Substitutions in a nanobody designed against the DolP BON domain

The target is a BON domain of the Escherichia coli outer membrane lipoprotein DolP.

Target sequence: DDGTLEVRVNSALSKDEQIKKEARINVTAYQGKVLLVGQSPNAELSARAKQIAMGVDGANEVYNEIRQGQ

Starting nanobody, numbered sequentially along the chain: EVQLVESGGGLVQAGGSLRLFCAASGFTSDDAVYAWLRQAPGKRREWVATILDPRRINYADSVKDRFTISRDNAKNTVSLQMNSLKPEDTAIYFCARYDFLRPPGSDGLNDYWGQGTQVTVSS

Co-folded model of the target and the binder:
Amino acid sequence: DDGTLEVRVNSALSKDEQIKKEARINVTAYQGKVLLVGQSPNAELSARAKQIAMGVDGANEVYNEIRQGQ
Amino acid sequence: EVQLVESGGGLVQAGGSLRLFCAASGFTSDDAVYAWLRQAPGKRREWVATILDPRRINYADSVKDRFTISRDNAKNTVSLQMNSLKPEDTAIYFCARYDFLRPPGSDGLNDYWGQGTQVTVSS
Repeated sequence: DDGTLEVRVNSALSKDEQIKKEARINVTAYQGKVLLVGQSPNAELSARAKQIAMGVDGANEVYNEIRQGQ
Repeated sequence: EVQLVESGGGLVQAGGSLRLFCAASGFTSDDAVYAWLRQAPGKRREWVATILDPRRINYADSVKDRFTISRDNAKNTVSLQMNSLKPEDTAIYFCARYDFLRPPGSDGLNDYWGQGTQVTVSS
């Protein structure tokens, strides 16, 4: 279900110390689709957040709308 | 044609309240996340709040317990009630919509943005 998927994605992201410290990411799940909205200091960290979310069971599609901030 | 139009911005003293509105028109589905984001002068745009439905609402830590996002699909509006305003809340506030419907050939969600509404909080 969507609420459980959101929790699992947030849990997976929180295990990455750099994401936890440096990014601010909101996760929304809908019917196996995961939307990431927020800020990241660089494109590499944003891409890593997407990869982490893609690895979560039930995340059939991941949409990365994390904005790069300076 | 699809459109998002923000309103409700203005000048308010610290400690005051404002309510922002976002009128959405032309969209054919409710399967979307709406968000409010803001951009202060010289700063990065940051997300403020997101809503899919009344049970799936999230806030940035900096506005939690002071701001309330709501969504009325029958009226095609999203609002942001902002209480206990601080000078650091001064920014252009943008309404955004992220569709879960994908157009042919798209690599991501369709995202739509309004032109923004200015909120200024004086000390």

All structures and binding outcomes described here are computed predictions, with no experimental measurements behind them.

The first mutant carries serine in place of the binder's Ala32, threonine in place of Asp53, and glycine in place of both Pro103 and Asp107. According to the prediction, these substitutions make the binder far better at holding the target. None of the original residues has a steady target contact, and among the new ones only Gly107, in CDR3, grazes target Tyr63. In the binder's framework, Arg45 comes to lie against target Arg67, and a backbone hydrogen bond to target Gln39 passes from Arg45 to Trp47. Binder Arg56 gains a salt bridge with target Glu6. The benefit may be indirect, through altered loop conformation, and cannot be assigned to any one substitution. This mutant becomes the current lead.

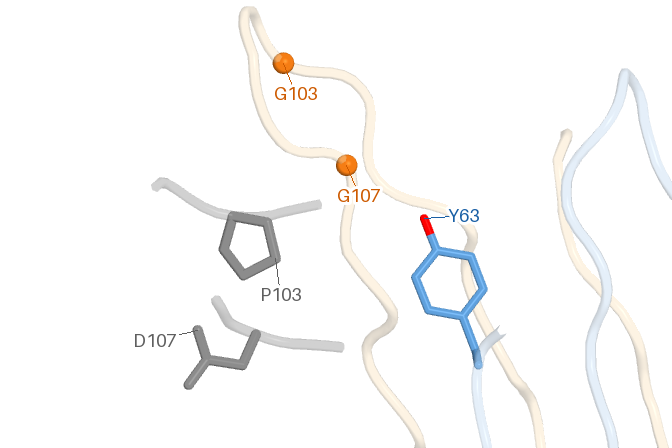
Glycine in place of binder Asp107 and Pro103, with target Tyr63 and the old binder laid onto the new pose; old side chains are gray, new ones orange and target residues blue. The close-ups each come from a single predicted structure, whose polar contacts are dashed; some don't hold up in repeat predictions, and the text doesn't count them.

Isoleucine in place of binder Leu109 draws a prediction of weaker binding than the current lead. This CDR3 leucine rests against target Leu35, Tyr63 and Glu65, whereas isoleucine no longer reaches Glu65. Branching closer to the backbone probably fits this strand surface less well, and Leu109 is retained.

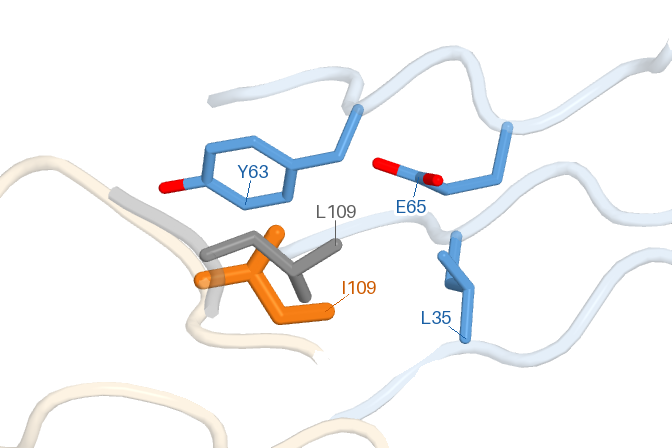
Isoleucine in place of binder Leu109, with target Leu35, Tyr63 and Glu65.

With methionine in place of binder Tyr98, the complex is predicted to form far less readily. The tyrosine, also in CDR3, covers target Leu35, Val37 and Glu65, but methionine keeps only Leu35. Binder Thr50 also loses its hydrogen bond to target Asn26. A flexible chain appears to be a poor substitute for a broad, rigid ring on this patch, and Tyr98 stays.

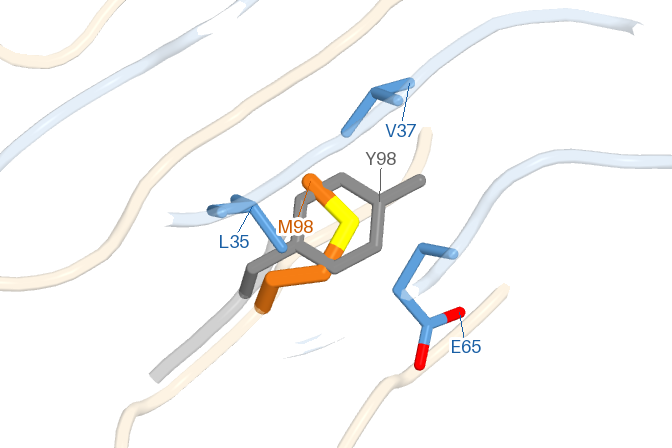
Methionine in place of binder Tyr98, with target Leu35, Val37 and Glu65.

For the mutant with alanine in place of binder Asp111, the computed strength of binding grows slightly. The CDR3 aspartate holds a negative charge close to target Glu65, while alanine only brushes that residue. Relief of charge repulsion is the likely reason, and Ala111 enters the current lead.

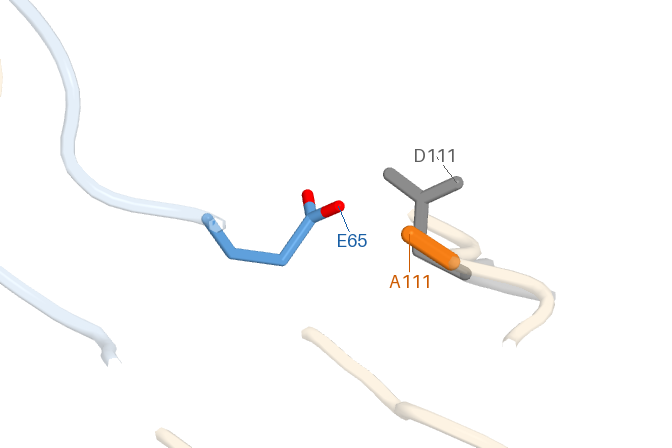
Alanine in place of binder Asp111, with target Glu65.

The next mutant has alanine in place of binder Ser32 and Asn110, arginine in place of Leu101, and aspartate in place of Ala111. According to the prediction, it holds the target far less well. Arg101 lacks the backbone hydrogen bond that Leu101 makes to target Lys33. The restored Asp111 forms a salt bridge with target Arg67, which loses its packing against binder Arg45. Ala110 adds only glancing contact with target Glu65 and Arg67, and position 32 still has no steady partner. These effects cannot be separated, and the set is dropped.

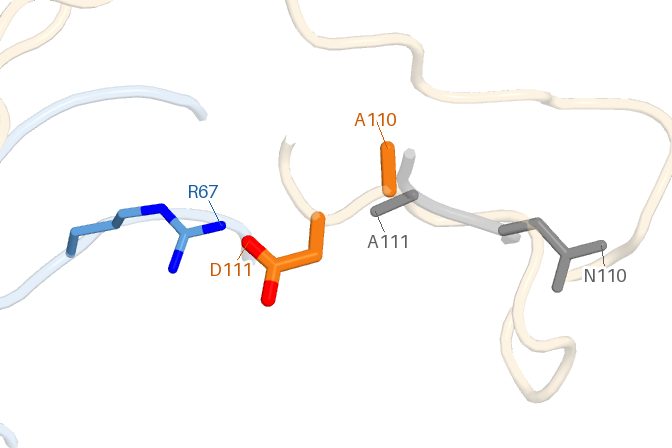
Aspartate in place of binder Ala111 and alanine in place of Asn110, with target Arg67 and the old binder laid onto the new pose.

For alanine in place of binder Ser32, aspartate in place of Thr53 and Gly107, and arginine in place of Leu101, the computed call is far worse. Arg101 only skims target Lys33, without the backbone hydrogen bond, and position 107 trades a faint contact with target Tyr63 for one with Lys50. Positions 32 and 53 still lack steady contacts, while binder Trp47 loses its backbone hydrogen bond to target Gln39. Either the partial return to the starting sequence or the arginine could be responsible. The current lead is unchanged.

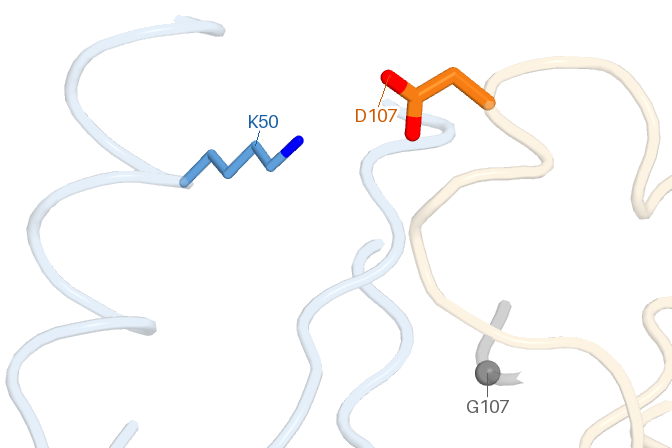
Aspartate in place of binder Gly107, with target Lys50 and the old binder laid onto the new pose.

With asparagine in place of binder Val33, the complex is expected to form less readily. The CDR1 valine sits against target Leu35, and asparagine touches both Leu35 and Thr28. Despite the wider contact, a polar amide is probably a poorer neighbour for leucine. Binder Phe100 also loses its packing against target Tyr63. Val33 is kept.

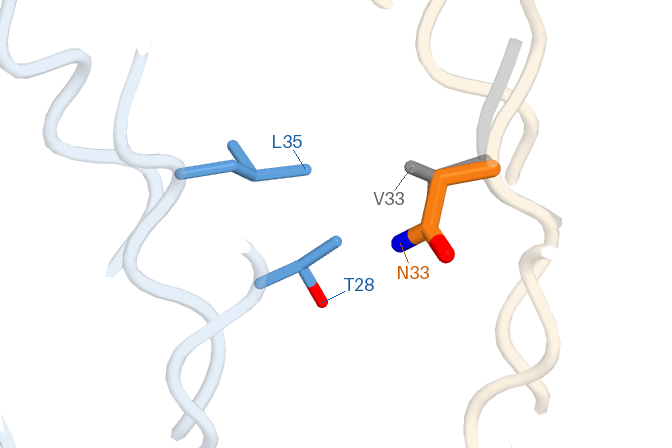
Asparagine in place of binder Val33, with target Thr28 and Leu35.

For the mutant with alanine in place of binder Ser32, tyrosine in place of Leu52, phenylalanine in place of Leu101 and isoleucine in place of Leu109, predicted binding strength shrinks sharply. In the current lead, Leu52 lies against target Thr28 and Tyr30, Leu101 makes its backbone hydrogen bond to target Lys33, and Leu109 covers target Leu35, Tyr63 and Glu65. The mutant cannot be placed reliably on the target, so its contacts offer no explanation. Ile109 is unfavorable alone and may contribute. None of these substitutions is kept.

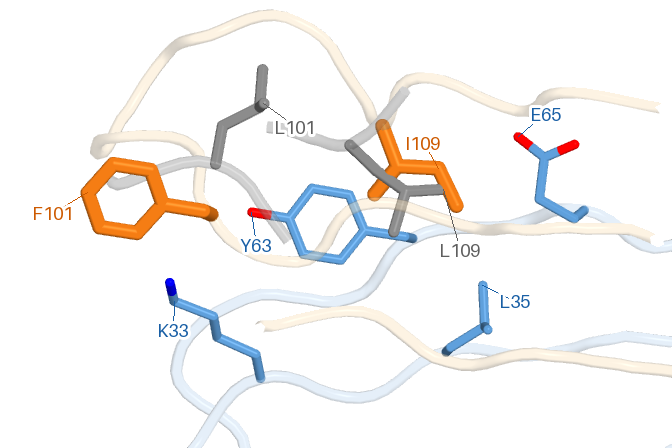
Isoleucine in place of binder Leu109 and phenylalanine in place of Leu101, with target Lys33, Leu35, Tyr63 and Glu65.

Histidine in place of binder Arg56, aspartate in place of Leu101, leucine in place of Arg102 and valine in place of Gly107 are together predicted to weaken the binder's hold. Arg56, in CDR2, has a salt bridge with target Glu6 and a hydrogen bond to the backbone of target Ala29. Histidine instead touches and hydrogen bonds to Glu6. Asp101 pairs with target Lys33 but also approaches target Glu61, whose like charge may offset that gain. Leu102 and Val107 have no steady contacts. The cause is not isolated, and the current lead stands.

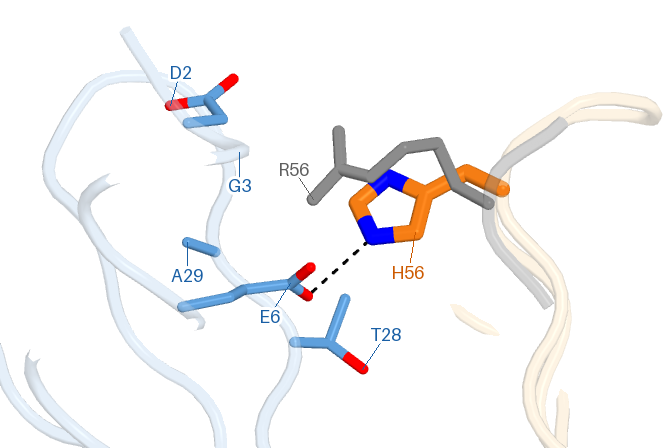
Histidine in place of binder Arg56, with target Asp2, Gly3, Glu6, Thr28 and Ala29.

For tyrosine in place of binder Arg102, the computed call is no appreciable difference. The arginine has no steady target contact, whereas tyrosine hydrogen bonds to target Gln31 and leans on Lys33. Added contacts thus need not improve a design, and the substitution is not carried forward.

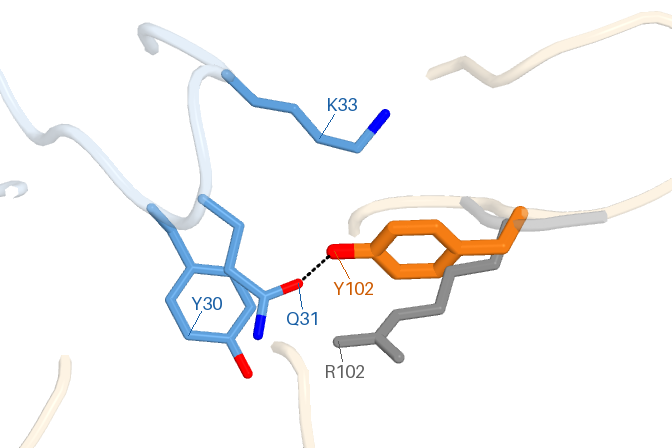
Tyrosine in place of binder Arg102, with target Tyr30, Gln31 and Lys33.

With asparagine in place of binder Arg56, the modelled complex forms slightly more readily. A hydrogen bond to target Glu6 replaces both the salt bridge to that residue and the bond to the target Ala29 backbone. The contacts do not explain the gain, although a shorter side chain may cost less to immobilize. Asn56 joins the current lead.

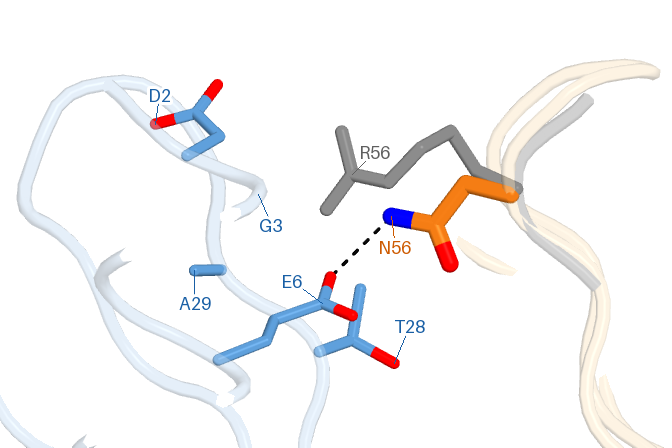
Asparagine in place of binder Arg56, with target Asp2, Gly3, Glu6, Thr28 and Ala29.

For the mutant with lysine in place of binder Ala111, predicted binding strength falls steeply. Where alanine hardly meets target Glu65, lysine lies against it and forms a salt bridge, but also brings positive charge near target Arg67. Binder Asn58 loses its hydrogen bond to target Asn26. With opposite target charges side by side, either charge at position 111 probably meets some repulsion. Ala111 remains.

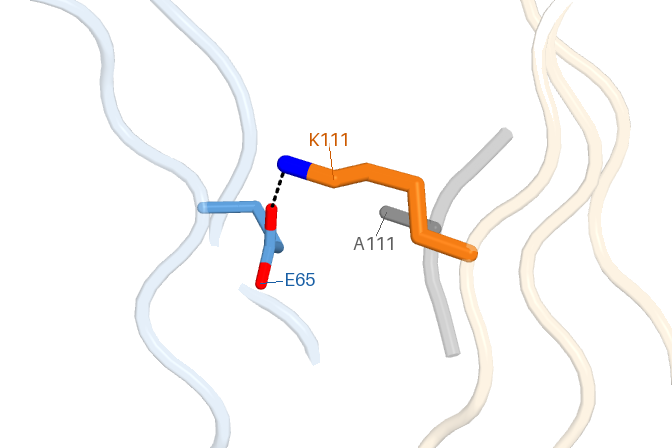
Lysine in place of binder Ala111, with target Glu65.

According to the prediction, aspartate in place of binder Leu101, now alone, makes the binder far worse at holding the target. Leucine only grazes target Lys33 in the current lead, and aspartate has no steady contact. Further along CDR3, however, Gly108 loses its backbone hydrogen bond to target Tyr63, and Leu109 comes away from target Leu35. This suggests that Leu101 supports the loop's binding conformation, and it is retained.

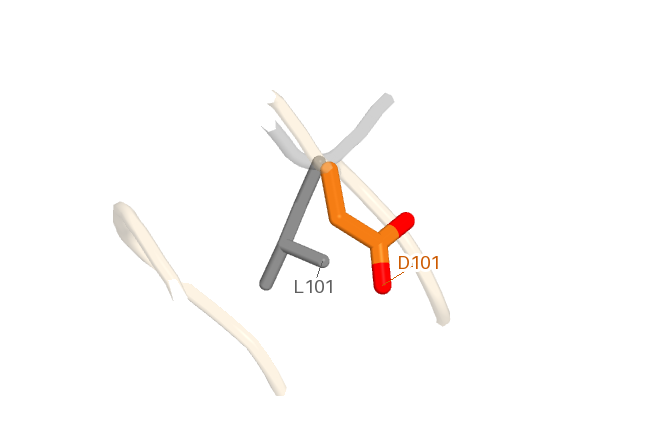
Aspartate in place of binder Leu101, with no target residue close enough to be drawn.

For histidine in place of binder Tyr98, tyrosine in place of Leu101, asparagine in place of Arg102 and glutamate in place of Gly107, the computed call is far worse. No reliable bound arrangement emerges, so the new contacts are unknown. Losing the tyrosine that spans target Leu35, Val37 and Glu65 is one plausible cause. Another is adding negative charge where Gly107 borders target Glu61. The set is not adopted.

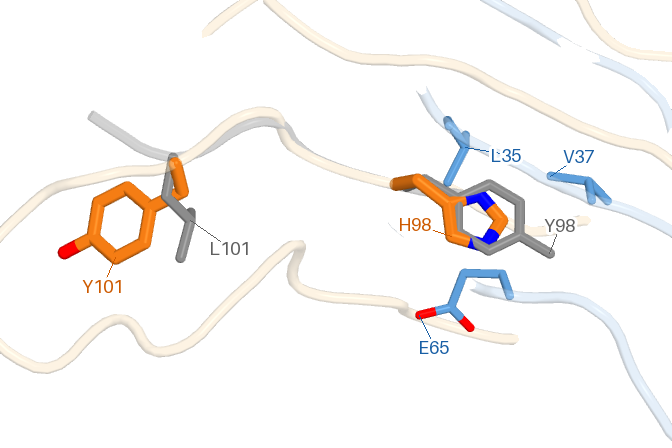
Histidine in place of binder Tyr98 and tyrosine in place of Leu101, with target Leu35, Val37 and Glu65.

The best design overall carries Ser32, Thr53, Asn56, Gly103, Gly107 and Ala111. It is predicted to bind far better than the starting nanobody, and its interface is modelled with confidence.

Final sequence: EVQLVESGGGLVQAGGSLRLFCAASGFTSDDSVYAWLRQAPGKRREWVATILTPRNINYADSVKDRFTISRDNAKNTVSLQMNSLKPEDTAIYFCARYDFLRGPGSGGLNAYWGQGTQVTVSS

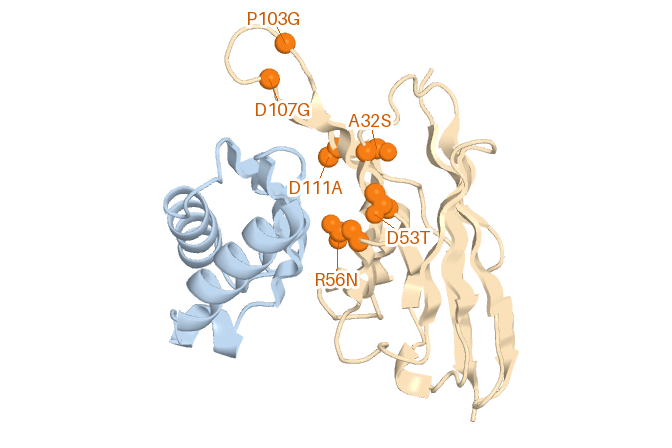
The final complex, with the target in pale blue, the binder in pale orange and side chains that differ from the start as orange spheres.

The predictions favor a binder that covers the target's strand surface around Leu35, Val37 and Tyr63 with aromatic and aliphatic side chains. Single substitutions support tyrosine at binder position 98, leucine at 109 and valine at 33, along with leucine at 101, which probably acts through the loop. Binder Phe100, Leu52, Trp47 and Trp113 extend the packing, while Thr50 and Asn58 hydrogen bond to target Asn26 and binder Asp31 to target Tyr30, although none of these is tested alone. Small gains come from a neutral hydrogen bonding residue at 56 and a small, uncharged one at 111. Glycines at 103 and 107 are favored as a set with Ser32 and Thr53. The predictions argue against either charge at 111, aspartate at 101, a polar amide at 33, isoleucine at 109 and loss of the tyrosine ring at 98.